Client: The target is flavodoxin from Negativicutes.

Target sequence: MAAGCGTSEKKAEKPDAKPAVKTETATKKAEAASSPGGKKILVAYFSRTGEEYNVGVITKGNTAVVADAIADLTGADKFEIKTVKPYPQNYRETTDIAKKELQDNARPKIVGKPENLKDYDTVFLGYPIWWSDLPMAVYTFLESNDFNGKTIIPFCTSAGSYMTGKESRIADHAKGATVLNKGLGLPGRMSQEDPKAVKNEVEKWLKDIGY

Starting nanobody, numbered sequentially like the target: EVQLVESGGGLVQPGGSLRLSCAASGRTIDLLILAWYRQAPGKGRELVAGIYFPGITDYADSVKGRFTISRDNAKNTLYLQMNSLRPEDTAVYYCVAKKADMSSDISGDASDYDYWGQGTLVTVSS

Modelled complex:
């Protein structure tokens, strides 16, 4: 229950700072999920909607499902990495654009930055596997933000192949961060067909890595 | 419909070098994940090295710095340059491939590879 019986919602509305959280008062968020030391956890992720490999047209991306499970279980805030120029809904067109981005070592522009990144000591970093690498937009995110002193914990979705770790690539592009060598990889199809199983796998993984 | 034929195996002394080749036919290799697997007597198959477009490579820890995977798309051929060979490198080496999609990755799970060559024996003997 709680004290905050009113509430929920929280004034809710708005998140808009001086107003609602100002809470006024408040808010039933995942208050108990603060990381050790009082700093918050962030889940930053890239995820695509539209026509997708082996699952048809999807409105919630495979990686977003995993990101939601992490946030639900840890109380983390979320930040979605979105490109300024959206990828097409058509899968083949997207694969061609992604291939050229990789060939050119491109850094597609992304929308915005996480607010108050300095307040997070742990960042879960999520992405689909694209051409055996991270999507180039995730490198934009890594290179345009300061991760010094932070822990980065990767997770990914793929076409069912066991993911080889991308931890060293992430570390090379996130100066000063510690990248955990125990990331999670899940089949993207699982996100659409059995999101409860996704949450179960995430929960087991979080226990294994101490969250 | 992809056929893979390995060559270049043989007997070599420790510290020596060999270059394995794998000729592919049936389709172009530019949309395939390609790899070398090996199987020592009495052991399971293990990934040695993999290569993907556009030259993304991965190596087993046991061969890093000694082996180099490469490909020549014009010749439809995969290579493995093996240097500083050790007795524990003795194995049958397989050229393998899988059809790939943007969402695919180089995999350490042998069951993910659709096409296998017949293998070439490398013996490193002191």

Consultant: All structures and binding effects here are computed predictions rather than experimental results.

Client: The first trial makes M102L and I106P in the binder's CDR3 loop. M102 lies against target Y91, T94, T95, W130 and W131, with a backbone-to-backbone hydrogen bond to W131, while I106 grazes target S132 and T164. Do these mutations disrupt association?

Consultant: Yes, predicted association is severely disrupted. No reliable bound arrangement emerges, so contacts cannot explain why. Proline may distort the loop, but neither mutation is isolated. The starting design remains the baseline.

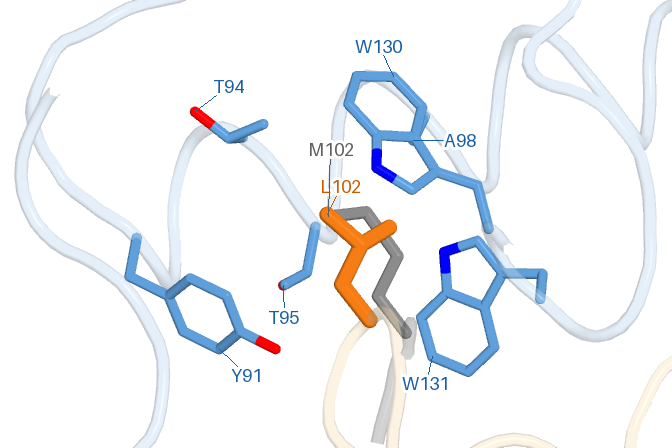
M102L among target Y91, W130 and W131, with the old side chain gray, the new one orange and target residues blue. Here and below, any dashes link polar atoms that lie close in one sampled model; the description keeps to bonds found in a majority of the models.

Client: Estimate whether M102I alone, at that same largely aromatic site, improves, impairs or maintains binding.

Consultant: It likely maintains binding, and the baseline stays. Isoleucine keeps the backbone bond and all the packing except with target T94. Binder D101 loses its contacts with target Y53 and Y91, while binder D58 gains a salt bridge to target R169. Another hydrophobic side chain can apparently stand in for methionine.

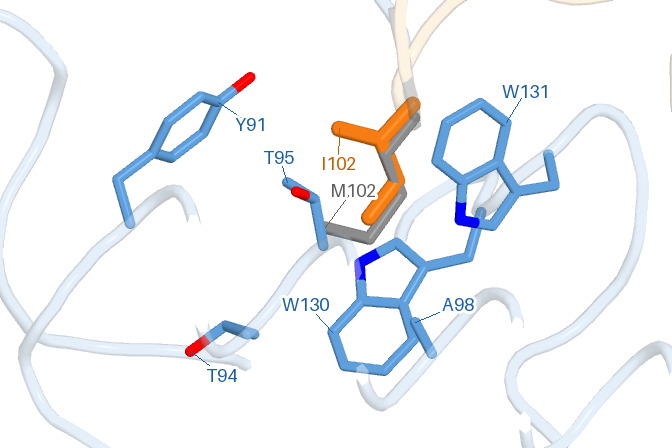
M102I beside target Y91, T95, W130 and W131.

Client: D58 in CDR2 only brushes target T164. Should I expect D58A to leave binding intact, or change it?

Consultant: Expect it to stay intact. Alanine makes only glancing contact with target M163, suggesting that the carboxylate contributes little in this design. The mutation is not kept.

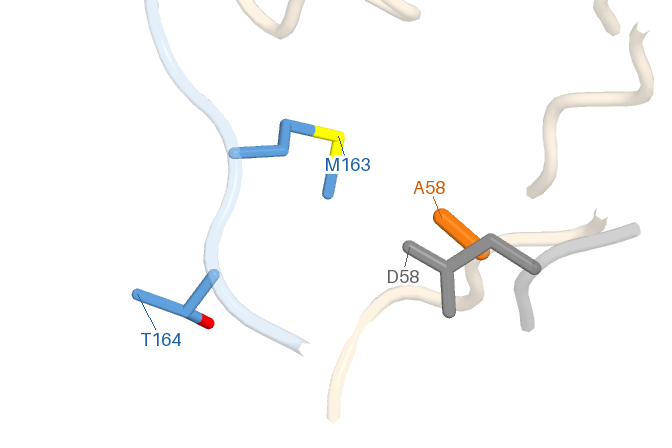
D58A near target M163 and T164.

Client: Y52 in CDR2 rests on target W131 and S132. S103 in CDR3 hydrogen-bonds to target Y91 and, backbone to backbone, to target A159. Is the variant with Y52K and S103G going to bind worse?

Consultant: Yes, it is predicted to bind worse, and is dropped. Its placement is too uncertain to read contacts from. Lysine's charge may fit poorly, or glycine may loosen the loop; this trial cannot separate the two.

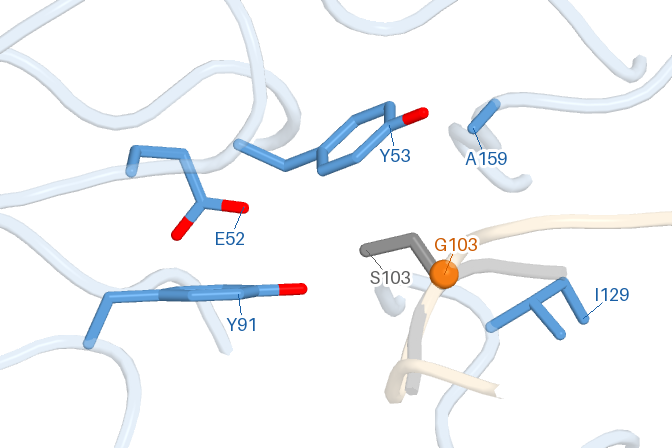
S103G with target Y53, Y91, I129 and A159.

Client: This trial pairs Y52F, at that contact with target W131 and S132, with D112E in CDR3, where aspartate scarcely reaches target S161. Is it an improvement or a regression?

Consultant: A predicted improvement, and both mutations enter the baseline. F52 keeps its packing with target W131, while E112 settles against target G160 and S161 and hydrogen-bonds to the S161 backbone. Binder I56 and I106 gain packing, though S103 loses its bond to target Y91. Glutamate's extra reach plausibly helps, but neither mutation can be credited alone.

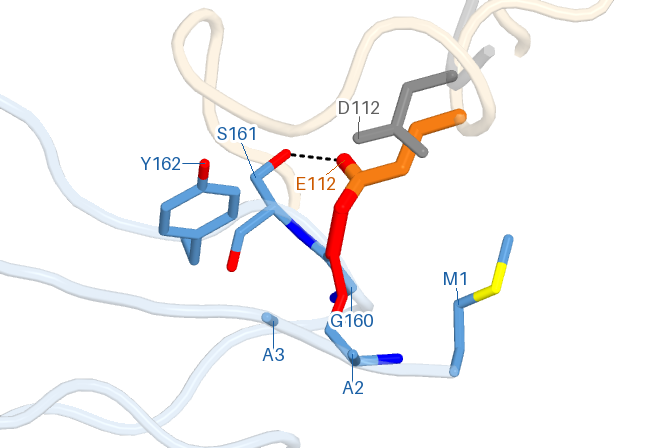
D112E alongside target G160, S161 and Y162.

Client: Binder F52 now leans on target W131, and S107 in CDR3 on target T164. After F52E and S107A, does binding go down?

Consultant: No, predicted binding stays level, so the baseline holds. Binder E52 meets target W131 and S132 and hydrogen-bonds to S132, as binder D105 loses its own bond there. A107 only skims target T164. Position 52 apparently does not require a ring, although gains and losses may be cancelling.

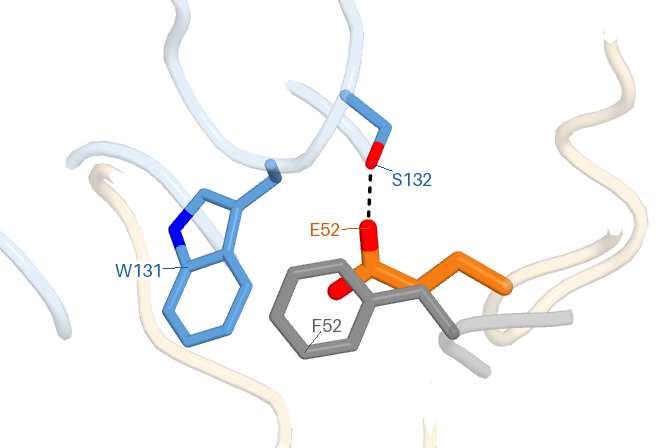
F52E next to target W131 and S132.

Client: In CDR3, K98 has no lasting target contact, and G108 lightly touches target S161 and Y162. Do K98G and G108T disrupt association?

Consultant: Yes, modelled association is weakened, and both are discarded. Neither new residue holds a steady contact with the target, so the contacts explain little. Adding a glycine at one point and removing one at another might alter the loop's preferred shape.

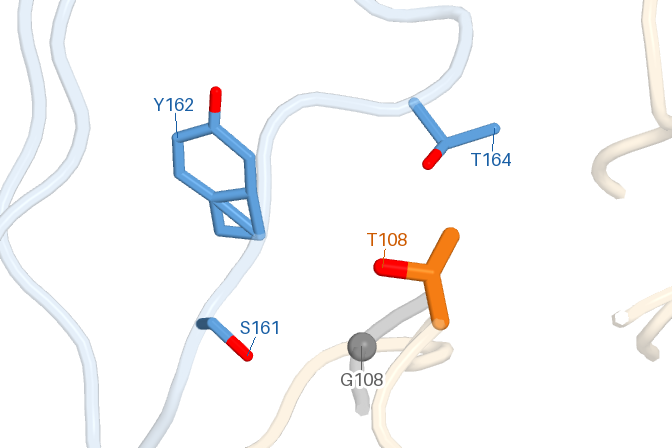
G108T near target S161, Y162 and T164.

Client: Binder M102 sits against target Y91, T95, W130 and W131, and binder S107 against target T164. Estimate whether M102I with S107G improves, impairs or maintains binding.

Consultant: It likely impairs binding, leaving the baseline unchanged. I102 preserves methionine's contacts, while G107 leaves target T164 and just grazes M163. Isoleucine is neutral in the starting design, so suspicion falls on glycine. Since the variant carrying S107A loses similar packing without a net cost, added flexibility may be the problem.

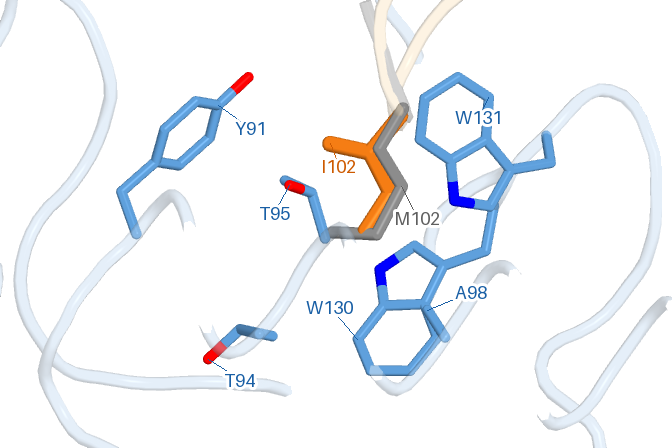
M102I amid target Y91, T95, W130 and W131.

Client: The next trial combines M102R, at the same site, with S104M in CDR3, where serine faintly contacts target I129, W131, S132 and A159. Should I expect binding to stay intact, or change?

Consultant: Expect a large change for the worse; neither is kept. The binder docks differently, with M104 taking over the packing on target T95, W130 and W131 and the backbone bond to W131. R102 merely brushes target Y53. This suggests that the aromatic patch prefers an uncharged side chain, even if the loop must move to supply one.

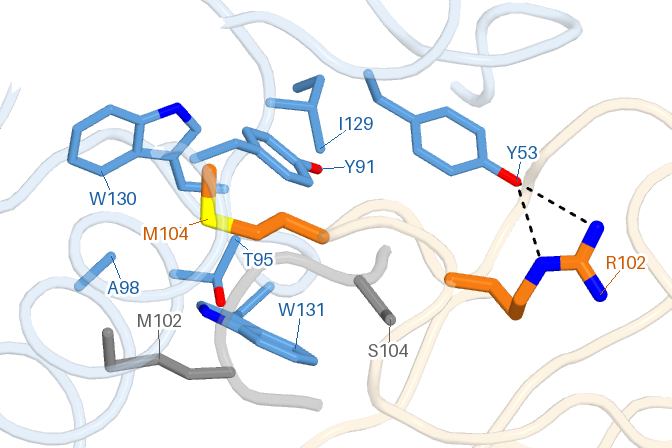
S104M and M102R around target Y53, T95, W130 and W131, with the old binder laid onto the new pose.

Client: F53 in CDR2 lies against target K99 and W131. Is F53Y an improvement or a regression over the baseline?

Consultant: A predicted regression, so phenylalanine stays. The tyrosine rests on target L102 instead, and binder D105 and I106 lose hydrogen bonds to target S132. Accommodating the added hydroxyl may shift the ring and disturb the neighboring contacts.

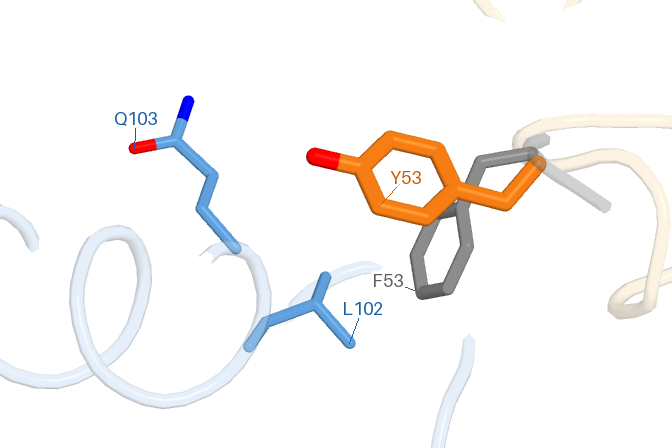
F53Y by target L102 and Q103, with the old binder laid onto the new pose.

Client: Binder F52 contacts target W131, and binder M102 contacts target Y91, T95, W130 and W131. After F52N and M102F, does binding go down?

Consultant: No, predicted binding goes up, and this becomes the baseline. In a shifted pose, N52 hydrogen-bonds to the backbone of target S132. F102 retains methionine's contacts and also reaches target A98. Binder I56 trades target L102 for D133 and K166. A ring plausibly fills the aromatic patch better while asparagine satisfies a backbone group, but their contributions are not separated.

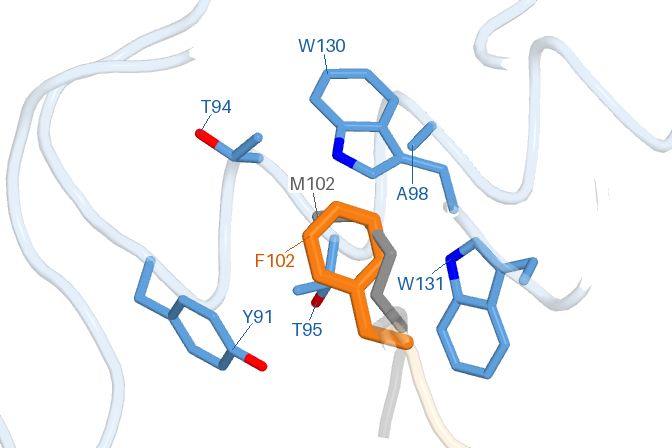
M102F among target Y91, T95, A98, W130 and W131.

Client: Binder F53 now touches target K99, L102 and W131, whereas D109 in CDR3 has no stable partner on the target. Do F53L and D109L disrupt association?

Consultant: Yes, severely in the prediction, so both are dropped. The pose shifts, L53 keeps only target W131, and L109 lies against target Y162. The smaller side chain at 53 may cover too little surface, or losing the aspartate may unsettle CDR3.

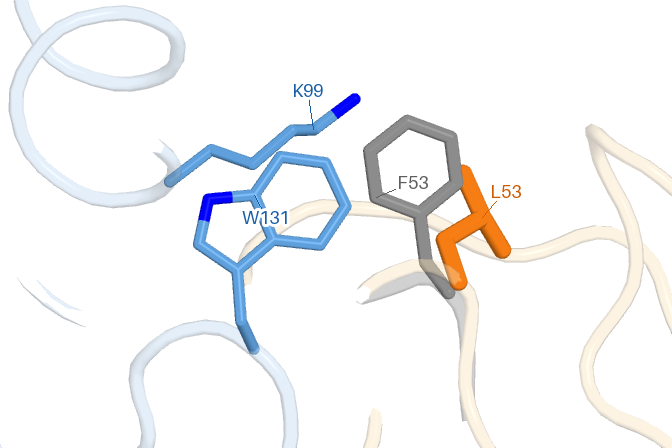
F53L with target K99 and W131, the old binder laid onto the new pose.

Client: Binder F102 nestles among target Y91, T95, A98, W130 and W131, while D109 still lacks a steady contact. Estimate whether F102L with D109S improves, impairs or maintains binding.

Consultant: It likely impairs binding greatly, and the baseline stands. Binder L102 loses target A98 but keeps the other contacts, and S109 grazes target S161. The pose shifts, and binder N52 no longer bonds to the backbone of target S132. Leucine may fill the site less well, but D109S could equally be responsible.

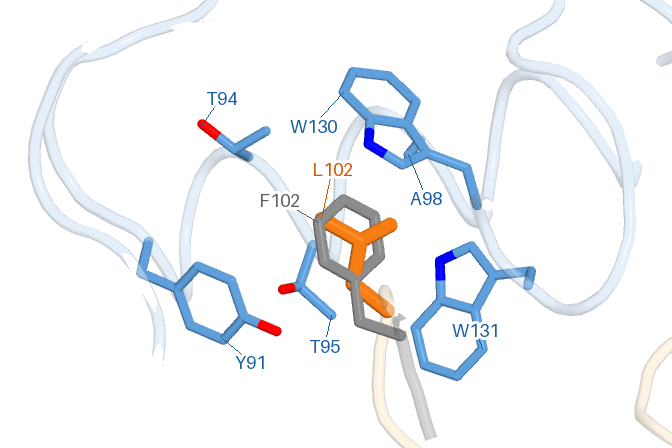
F102L facing target Y91, A98, W130 and W131.

Client: Should I expect F102H alone, replacing the ring in that same patch, to leave binding intact or change it?

Consultant: Expect it to remain intact; the baseline keeps phenylalanine. Histidine loses target A98, but retains the other packing and the backbone bond, and adds hydrogen bonds to target W130 and W131. Those polar contacts may compensate for a smaller, less hydrophobic ring.

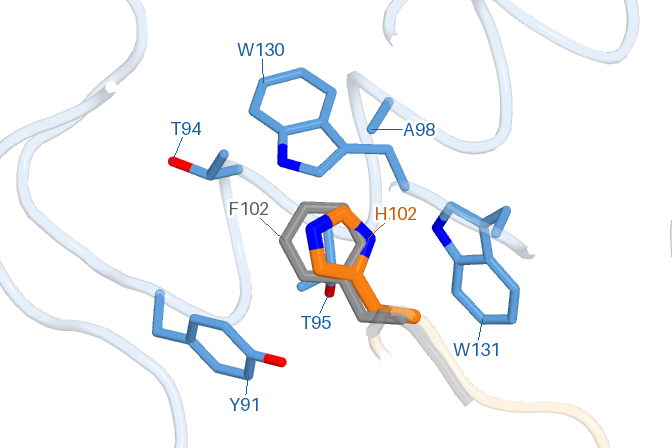
F102H beside target Y91, T95, W130 and W131.

Client: D109E lengthens that CDR3 aspartate, which has no persistent target contact. Is this variant going to bind worse?

Consultant: Yes, it is predicted to bind far worse, and is discarded. E109 only skims target M1 and Y162, which does not explain the loss. Because the charge is preserved, aspartate's particular geometry may support the loop's shape. That would fit the trials containing D109L and D109S too, so their partner mutations cannot be confidently blamed.

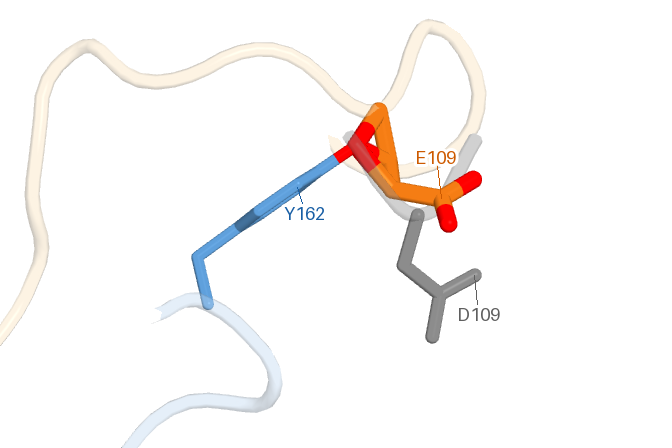
D109E near target Y162.

Client: In the current baseline, binder F53 rests against target K99, L102 and W131. Is F53Y here an improvement or a regression?

Consultant: A predicted improvement, and it is kept. Binder Y53 gives up target K99 but holds L102 and W131, and binder D58 gains a hydrogen bond to the backbone of target T164. In the earlier baseline, the same mutation loses target W131 and fares worse. The pose that accompanies F52N and M102F may make room for the hydroxyl without pulling the ring off that tryptophan.

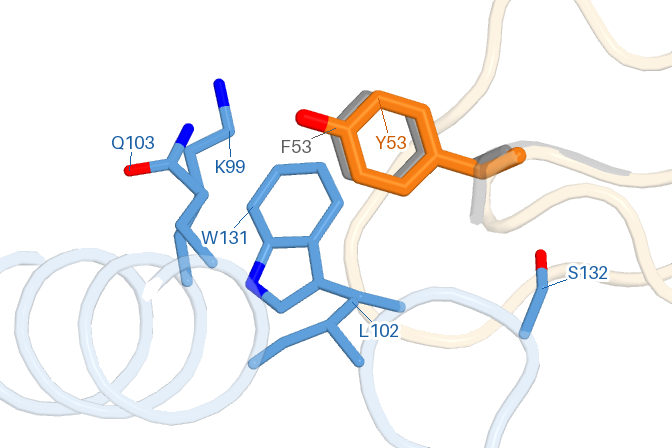
F53Y among target K99, L102, Q103, W131 and S132.

Client: Which design is best overall?

Consultant: The one carrying Y52N, F53Y, M102F and D112E, which is predicted to bind far better than the start.

Its sequence: EVQLVESGGGLVQPGGSLRLSCAASGRTIDLLILAWYRQAPGKGRELVAGINYPGITDYADSVKGRFTISRDNAKNTLYLQMNSLRPEDTAVYYCVAKKADFSSDISGDASEYDYWGQGTLVTVSS

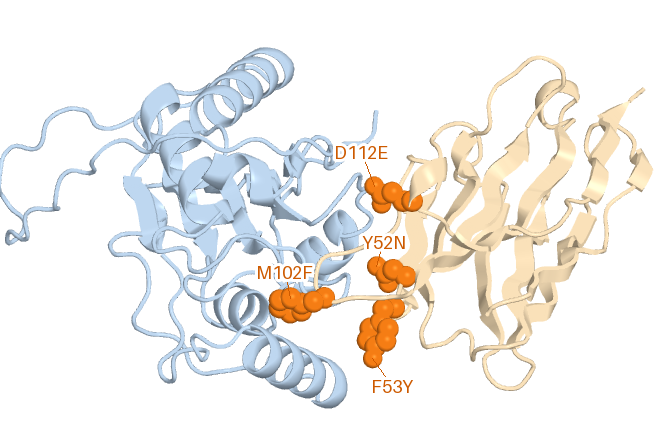
The whole final complex, with the target pale blue, the binder pale orange and side chains that differ from the start as orange spheres.

Client: What does this target want from a binder?

Consultant: The predictions favor an uncharged ring at binder position 102, phenylalanine or histidine, set among target Y91, T95, W130 and W131 and backed by a backbone bond to W131. In CDR2, they favor asparagine at 52 for the target S132 backbone and an aromatic residue at 53 against target L102 and W131, with tyrosine preferred only in the design containing N52 and F102. Binder P54, I56 and D58 extend that surface, and framework L47 meets target M163.

The rest of the CDR3 interface is largely polar. Serines at 103, 104 and 107 hydrogen-bond to target loops, D105 forms a salt bridge with target K166, and glutamate at 112 reaches the target S161 backbone.

The predictions also favor keeping binder D109, despite its lack of steady contact. They caution against arginine at 102 and against adding proline or changing the glycine pattern in CDR3, although those warnings come only from paired mutations.